The target was a TPR repeat-containing protein from Chthoniobacter flavus.

Target sequence: MRPVTVHDMLEVARHHHRAGRLAEAEQLYRQILALQPRHAEALHLLGVLAHQVGRNDLATDWIQQSIAIDANNMAAYSSLAQVKCAQGLLEDAAITLRQAAQKCPASAEIYGNLGVILLHQKHFEEAILALRRAIHLNPDFADAFSNLGAALAQTGNLNEALGAYRRAIALKPNFAEAHNNFGNALRELGELAGC

Starting binder sequence: DDDDDDSLVNKKKLKKKLKKKYKKAIKEKLGSDDDDDVDEVLDEVVILFFSYLGDNVNPDKDPTKKEERAVDILIDLLVEELKAKKKQ

Backbone model:
């Protein structure tokens, strides 16, 4: 009879977590950490769970510990940025994602998330750079195209914004926000040419 | 059912007007004498026009000046898309 491993416990905990059985998942993550206090993935997932229940202070602490143990887990950086964004700490979220981009410069998701944070900060020129990097890494990244369109529109580049929105719609035909923004940009350009 | 037939008629009427006005310009922008390329661009312009711009209550009504400026923008966009597609 094979003994139950920490890996076995983690897979059961993840199953409970995905099913929304948060108390059961938490119990297992804590049992894993009692056996292995420096288990990076258990720390990360316990932090995700803490965020889900509104304990962003605990979420930040546990996810930061996870990153300190395993600095190559891009999912942990993304989780930390999400927690910081939910707290309104947009500059801290951007710093987190820049750190992740230095560790893994080939992750389209990290650059896409950075672009979103920069958009919320109204740092539109920087958002354009991050989103173009994301699209270069993943040319099928519909959300990055839509967010690039938004950043371009905010800097007055409405013609380029149309192109970006159109690519987002081509990749994701039911993308309601991209449709609305394409129409608004097109109508705005028709108005500007008359003035 | 009848709405579908009227929609196709309206799209054909608009395409005909736009082709008469823009055929030469589209060929010049594309660097192509291919009428199929003109049709490909204008088919999409017509779709986008009725999706985002036009009120199609009167199918014989010409586009407004604002709508014509938007059509110019769509043509430029779609010509560049077709040129990029052909280089692949």
């Amino acid at each position: 009879m094979r003994p139950v491993t920490v890996h076995d416990m983690l897979e059961v905990a993840r199953h409970h977590h995905r099913a929304g059985r948060l108390a059961e998942a938490e119990q297992l993550y804590r049992q894993i950490l009692a056996l292995q206090p420096r288990h990076a993935e258990a720390l990360h997932l316990l932090g995700v769970l803490a965020h889900q229940v509104g304990r962003n202070d605990l979420a930040t602490d546990w996810i930061q510990q996870s990153i300190a143990i395993d600095a190559n887990n891009m999912a942990a950086y993304s989780s930390l940025a999400q927690v910081k964004c939910a707290q309104g700490l947009l500059e801290d979220a951007a710093i987190t994602l820049r750190q992740a981009a230095q560790k893994c410069p080939a992750s389209a998701e990290i650059y896409g998330n950075l672009g979103v944070i920069l958009l919320h900060q109204k740092h539109f020129e920087e958002a354009i750079l991050a989103l173009r990097r994301a699209i270069h890494l993943n040319p099928d990244f519909a959300d990055a195209f839509s967010n690039l369109g938004a950043a371009l529109a905010q800097t007055g580049n409405l013609n380029e914004a149309l192109g970006a929105y159109r690519r987002a719609i081509a990749l994701k035909p039911n993308f309601a926000e991209a449709h609305n923004n394409f129409g608004n940009a097109l109508r705005e350009l028709g108005e500007l040419a008359g003035c | 059912d009848d709405d579908d037939d009227d929609s196709l008629v309206n799209k054909k009427k608009l395409k005909k007007k736009l082709k008469k006005k823009y055929k030469k310009a589209i060929k010049e922008k594309l660097g192509s004498d291919d009428d199929d390329d003109v049709d490909e661009v204008l088919d999409e312009v017509v779709i986008l026009f009725f999706s985002y711009l036009g009120d199609n209550v009167n199918p014989d009504k010409d586009p407004t000046k604002k709508e014509e400026r938007a059509v110019d923008i769509l043509i430029d966009l779609l010509v560049e898309e077709l040129k990029a597609k052909k280089k692949q």

All structures and outcomes here were computed with a structure prediction model, and none has been tested experimentally.

The first mutant was K66R/L77I, both in the binder's third helix. Lys66 had formed a salt bridge with the target's Glu191, and Leu77 had packed against its Phe182. Predicted affinity decreased sharply from the starting design, and the model could not place the binder reliably. Charge and hydrophobicity were preserved, so side-chain shape may have mattered, though neither mutation could be singled out.

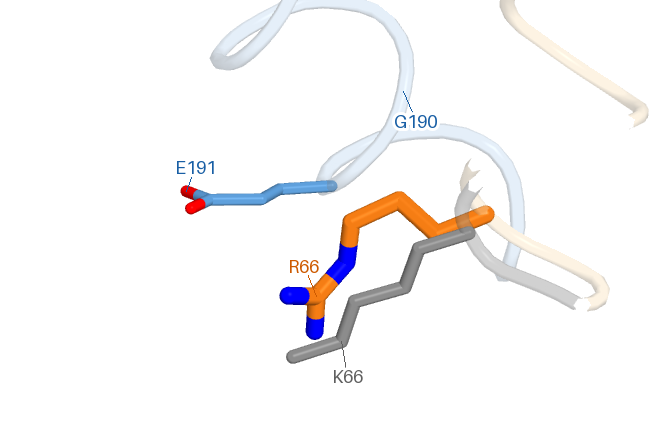
K66R near the target's Gly190 and Glu191, with the old side chain gray, the new one orange and target residues blue. In every panel, a dashed line is a polar contact in that particular model; the text goes by what most predictions agree on, which may be fewer bonds.

E44Y/L53Y put two tyrosines into helix 2, where Glu44 had paired with the target's Arg166 and Leu53 had rested on its Leu186. The mutant ranked far worse than the start, with no dependable bound arrangement. Tyrosine cannot replace the negative charge at position 44, and its ring may have been too bulky at 53.

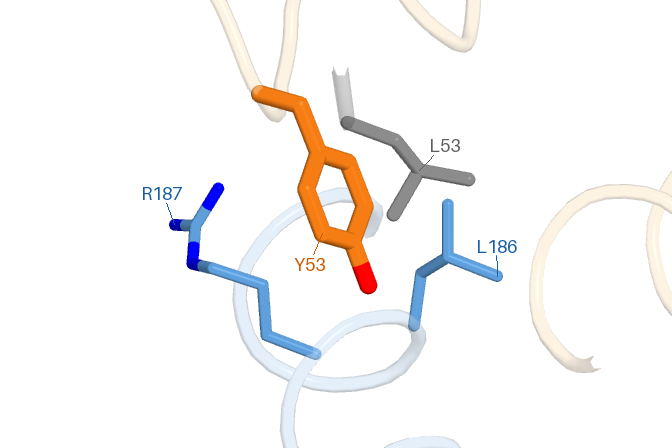
L53Y beside the target's Leu186 and Arg187.

E44D/Y52S changed the same salt-bridging glutamate along with Tyr52, also in helix 2. That tyrosine had lain against the target's His179, Phe182 and Gly183, with a hydrogen bond to His179 and a backbone hydrogen bond to Arg187. The pair was predicted to be strongly deleterious, and the binding mode became uncertain. Serine offers little of a ring's packing surface, and the shorter aspartate may have struggled to reach Arg166.

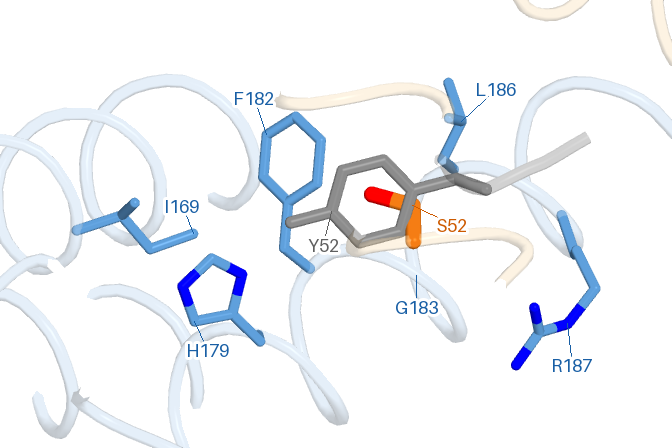
Y52S with the target's Ile169, His179, Phe182, Gly183, Leu186 and Arg187.

E80K/E81D altered neighbors in helix 3. Glu80 had made no consistent contact with the target, while Glu81 had formed a salt bridge with its Arg166. This mutant outperformed the start in silico and became the current lead. Asp81 kept the salt bridge, and Lys80 stayed out of the interface. The binder's Leu48 gained packing against the target's Arg166, Ile169 and Phe182, while Tyr52 lost its hydrogen bond to His179 and its packing on Phe182 and Gly183. The shorter acid may have let the helices settle differently, but its effect could not be separated from the charge reversal next door.

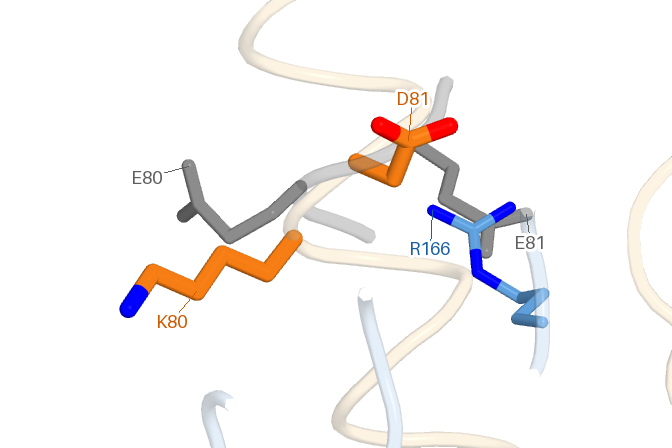
E80K and E81D with the target's Arg166.

I73F/L77W introduced aromatic rings into helix 3 of the current lead. Ile73 had packed against the target's Leu186 and Leu189, and Leu77 had only grazed its Leu162 and Arg166. The mutant was predicted to bind much more weakly, and no reliable complex emerged. One or both rings probably needed more room than this hydrophobic patch offered.

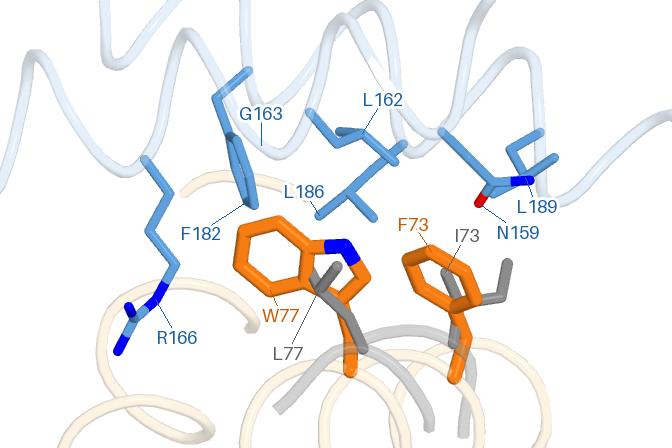
I73F and L77W among the target's Asn159, Leu162, Gly163, Arg166, Phe182, Leu186 and Leu189.

S51N/A70R involved both interface helices. Ser51, in helix 2, had hydrogen-bonded to the target's His179 and touched its Phe182, while Ala70, in helix 3, had sat against its Leu186. The result ranked far below the current lead. Asn51 held no lasting contact, whereas Arg70 hydrogen-bonded to the backbone of the target's Leu186 and Arg187 and packed against them and Gly190. The binder's Tyr52 returned to His179 and Phe182, but Glu44 and Leu48 lost their packing on Arg166, and Leu48 also left Ile169. A long side chain in alanine's place may have levered the binder aside, at a cost the new hydrogen bonds did not repay.

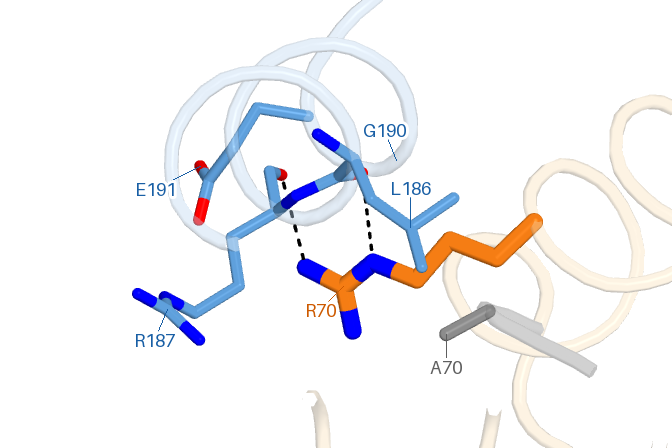
A70R with the target's Leu186, Arg187, Gly190 and Glu191.

In K66Y/I73V, the replaced helix 3 residues were the lysine paired with the target's Glu191 and the isoleucine on its Leu186 and Leu189. Predicted affinity fell steeply, and the binder's placement was unresolved. Tyrosine removed the positive charge and valine trimmed the hydrophobic contact. Together with the phenylalanine mutant, this suggested a narrow size preference at position 73, although both tests included a second mutation.

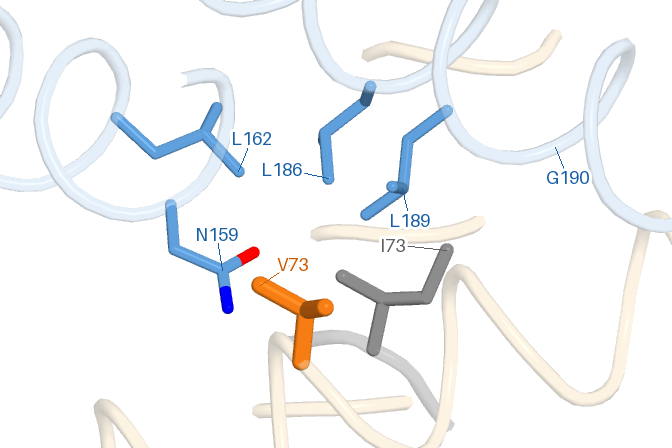
I73V with the target's Asn159, Leu162, Leu186, Leu189 and Gly190.

Y52D/A70W changed two binder residues that had packed on the target's Leu186. Tyr52 had also contacted its Arg187, including through the backbone hydrogen bond. The mutant underperformed badly in silico, giving no trustworthy pose. Aspartate likely suited the leucine surface poorly, and tryptophan, like arginine earlier, may have been too large for position 70.

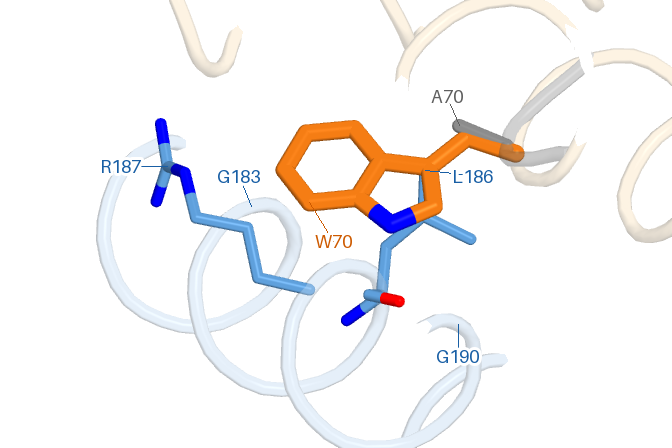
A70W laid onto the current lead's pose, with the target's Gly183, Leu186, Arg187 and Gly190.

E44D/R69E again shortened the acid paired with the target's Arg166. It also replaced Arg69 in helix 3, which had hydrogen-bonded to the backbone of the target's Gly190 and touched its Gly194. The combination was predicted to be highly deleterious, leaving the complex poorly defined. Glutamate cannot donate that hydrogen bond and might have been repelled by the target's nearby Glu191. The contribution of Asp44 remained unclear.

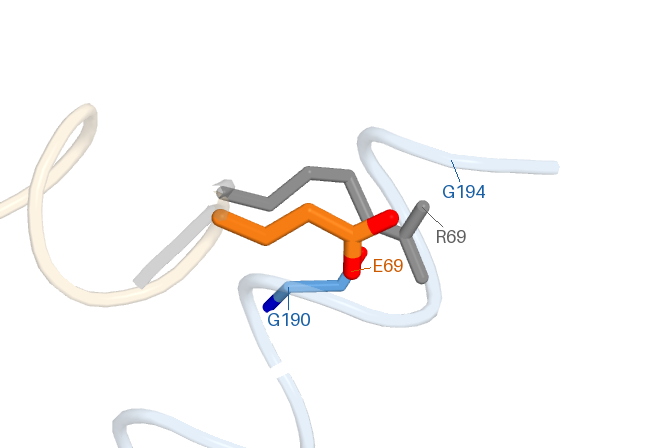
R69E superimposed on the current lead's pose, with the target's Gly190 and Gly194.

K23P/D76N changed Lys23 in helix 1 and Asp76 in helix 3, neither of which had touched the target consistently. The mutant was predicted to bind more tightly and became the current lead. Both new residues also stayed clear of the target, and the only contact change was that the binder's Leu48 left the target's Ile169. The contacts did not explain the gain. Proline usually disrupts a helix, so an indirect effect on the binder's shape was possible.

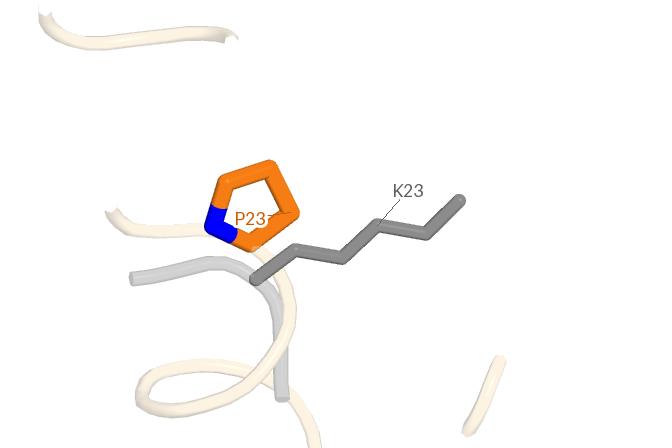
K23P, with no target residue close enough to be drawn.

L48H/R69L replaced the helix 2 leucine that had packed on the target's Arg166 and Phe182, and the arginine that had bonded to its Gly190 backbone and touched Ala193 and Gly194. It ranked far worse than the current lead, and the model settled on no convincing arrangement. Histidine made a greasy contact more polar, while leucine removed a hydrogen-bond donor. Either could have been responsible.

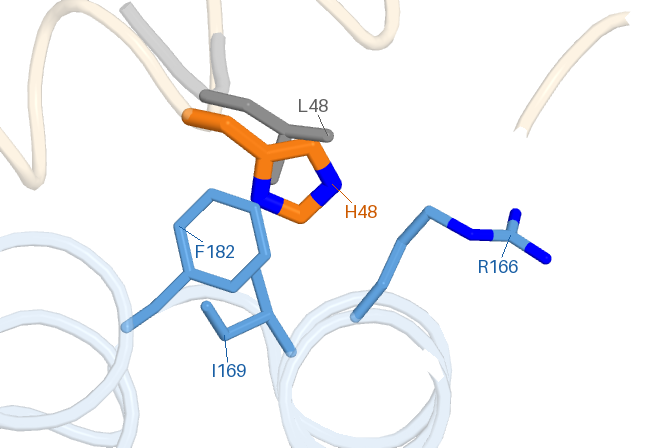
L48H with the target's Arg166, Ile169 and Phe182.

Y52K/R69A revisited the binder's Tyr52, which had lain on the target's Leu186 and Arg187, and Arg69, which had reached its Gly190 backbone. Binding was predicted to be far weaker, again without a reliable pose. Lysine lacked the ring and brought a positive charge toward Arg187, and alanine had neither arginine's reach nor its donors. Every replacement at these positions had fared poorly, though always alongside another mutation.

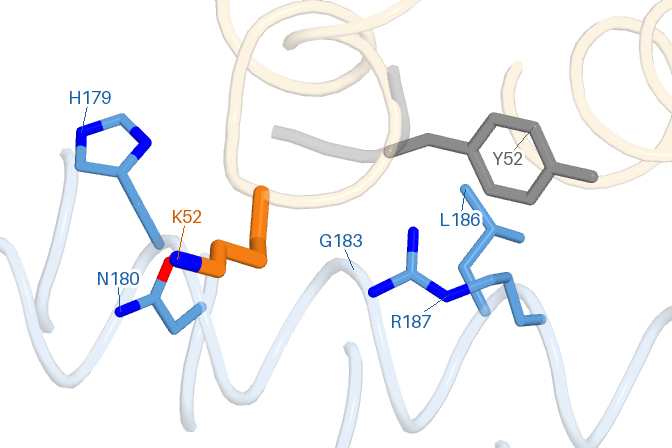
Y52K overlaid on the current lead's pose, with the target's His179, Asn180, Gly183, Leu186 and Arg187.

L74I was a single mutation in helix 3, where Leu74 had packed against the target's Phe182 and Leu186. Predicted affinity increased, and this mutant became the current lead. Ile74 kept both partners, the binder's Leu77 gained packing on the target's Leu162 and Phe182, and Arg69 lost touch with Gly194. Branching closer to the backbone may have seated the helix so that Leu77 fitted the hydrophobic patch better.

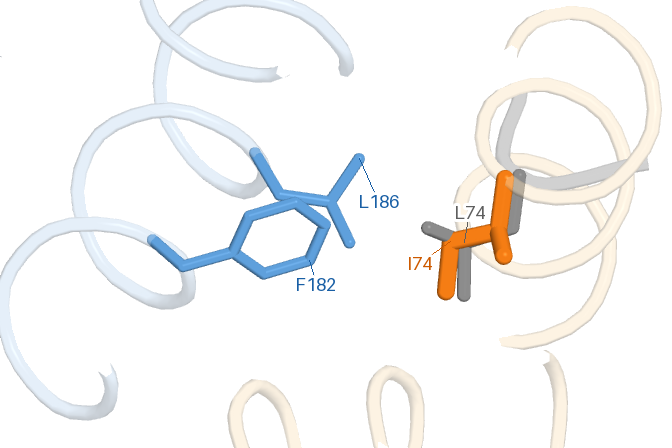
L74I against the target's Phe182 and Leu186.

D6E/I47V combined two conservative changes. Asp6, in helix 1, had no regular target partner, and Ile47, in helix 2, had only brushed the target's Ile169 and His179. The pair was predicted to be neutral, so the current lead was kept. Glu6 remained away from the target, Val47 made the same faint contacts, and the binder's Arg69 touched Gly194 again. Both positions were probably too peripheral for such small changes to matter.

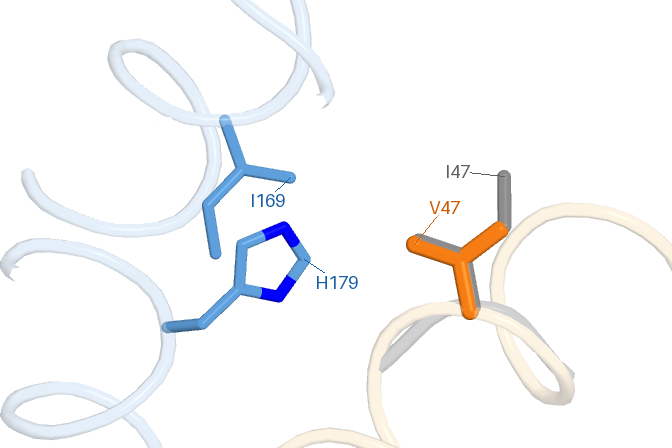
I47V near the target's Ile169 and His179.

L77A shortened the helix 3 leucine that by then packed against the target's Leu162, Gly163, Arg166 and Phe182. The mutation was predicted to be deleterious. Ala77 only skimmed Arg166, and the binder's Glu44 and Asp81 lost their packing on that arginine. Arg69 regained Gly194, and the binder's Lys85 moved away from the like charge of Arg166, but this did not compensate. Leucine apparently filled the space and supported the contacts around it. The poor results of the isoleucine and tryptophan double mutants were consistent with a need for its particular shape.

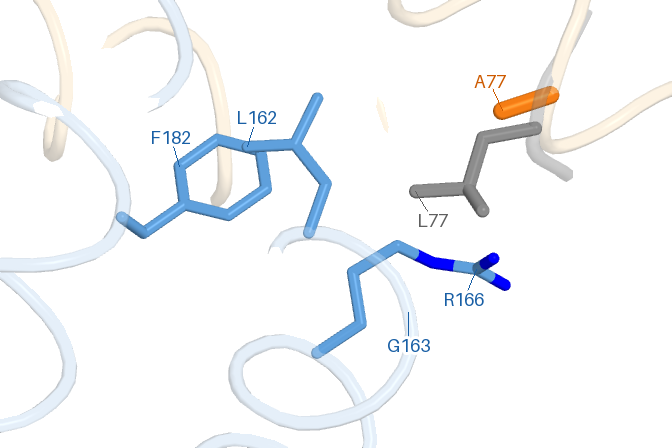
L77A with the target's Leu162, Gly163, Arg166 and Phe182.

N76D restored the original residue at a helix 3 position where Asn76 had made no stable target contact. It ranked about level with the current lead and was not carried forward. Asp76 also stayed off the target, though the salt bridge between the binder's Lys66 and the target's Glu191 disappeared. This suggested that the bridge was dispensable here, and that the earlier gain from K23P/D76N owed more to the proline.

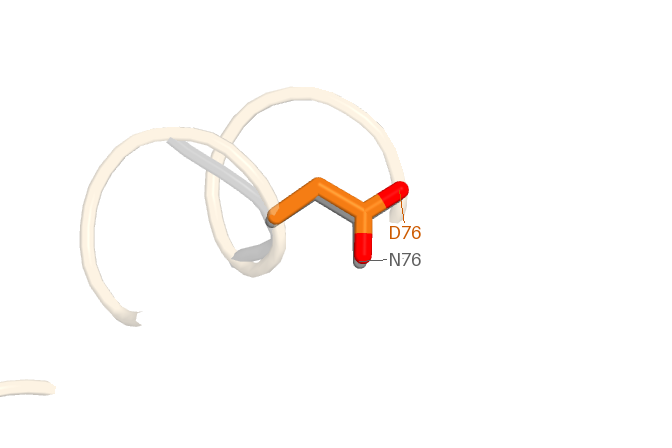
N76D, with no target residue near enough to be shown.

The best design overall carried K23P/L74I/D76N/E80K/E81D. It ranked far better than the start, and its interface was predicted with confidence.

Final binder sequence: DDDDDDSLVNKKKLKKKLKKKYPKAIKEKLGSDDDDDVDEVLDEVVILFFSYLGDNVNPDKDPTKKEERAVDIIINLLVKDLKAKKKQ

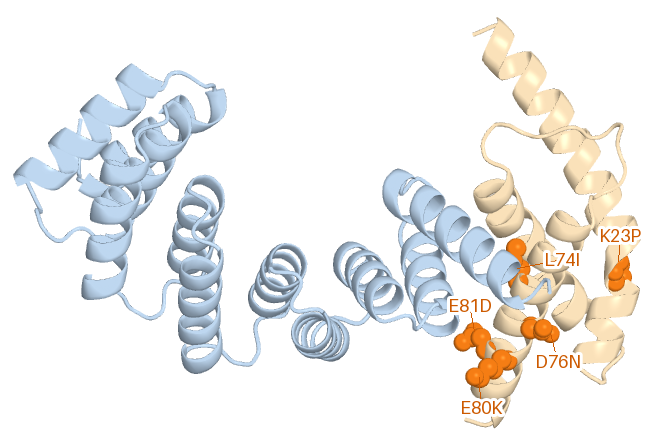
The final complex, with the target pale blue, the binder pale orange and side chains that differ from the start as orange spheres.

For this target, the predictions favored medium-sized aliphatic side chains from binder helices 2 and 3 against the patch formed by the target's Leu162, Phe182, Leu186 and Leu189. The clearest evidence was for isoleucine over leucine at binder position 74 and leucine over alanine at 77. Double mutants also pointed, less directly, to keeping Leu48, Ile73, a small Ala70 and an aromatic Tyr52 against the target's Leu186 and Arg187.

Around that patch, the favored design paired the target's Arg166 with two acids, Glu44 and Asp81. The binder's Ser51 hydrogen-bonded to the target's His179, Arg69 lay against its Gly190, and Lys66 formed a seemingly less important salt bridge with its Glu191. The predictions argued against bulky replacements at binder positions 70, 73 and 77, polar or charged replacements at 48 and 52, shrinking Leu77, and giving up Glu44 or Arg69.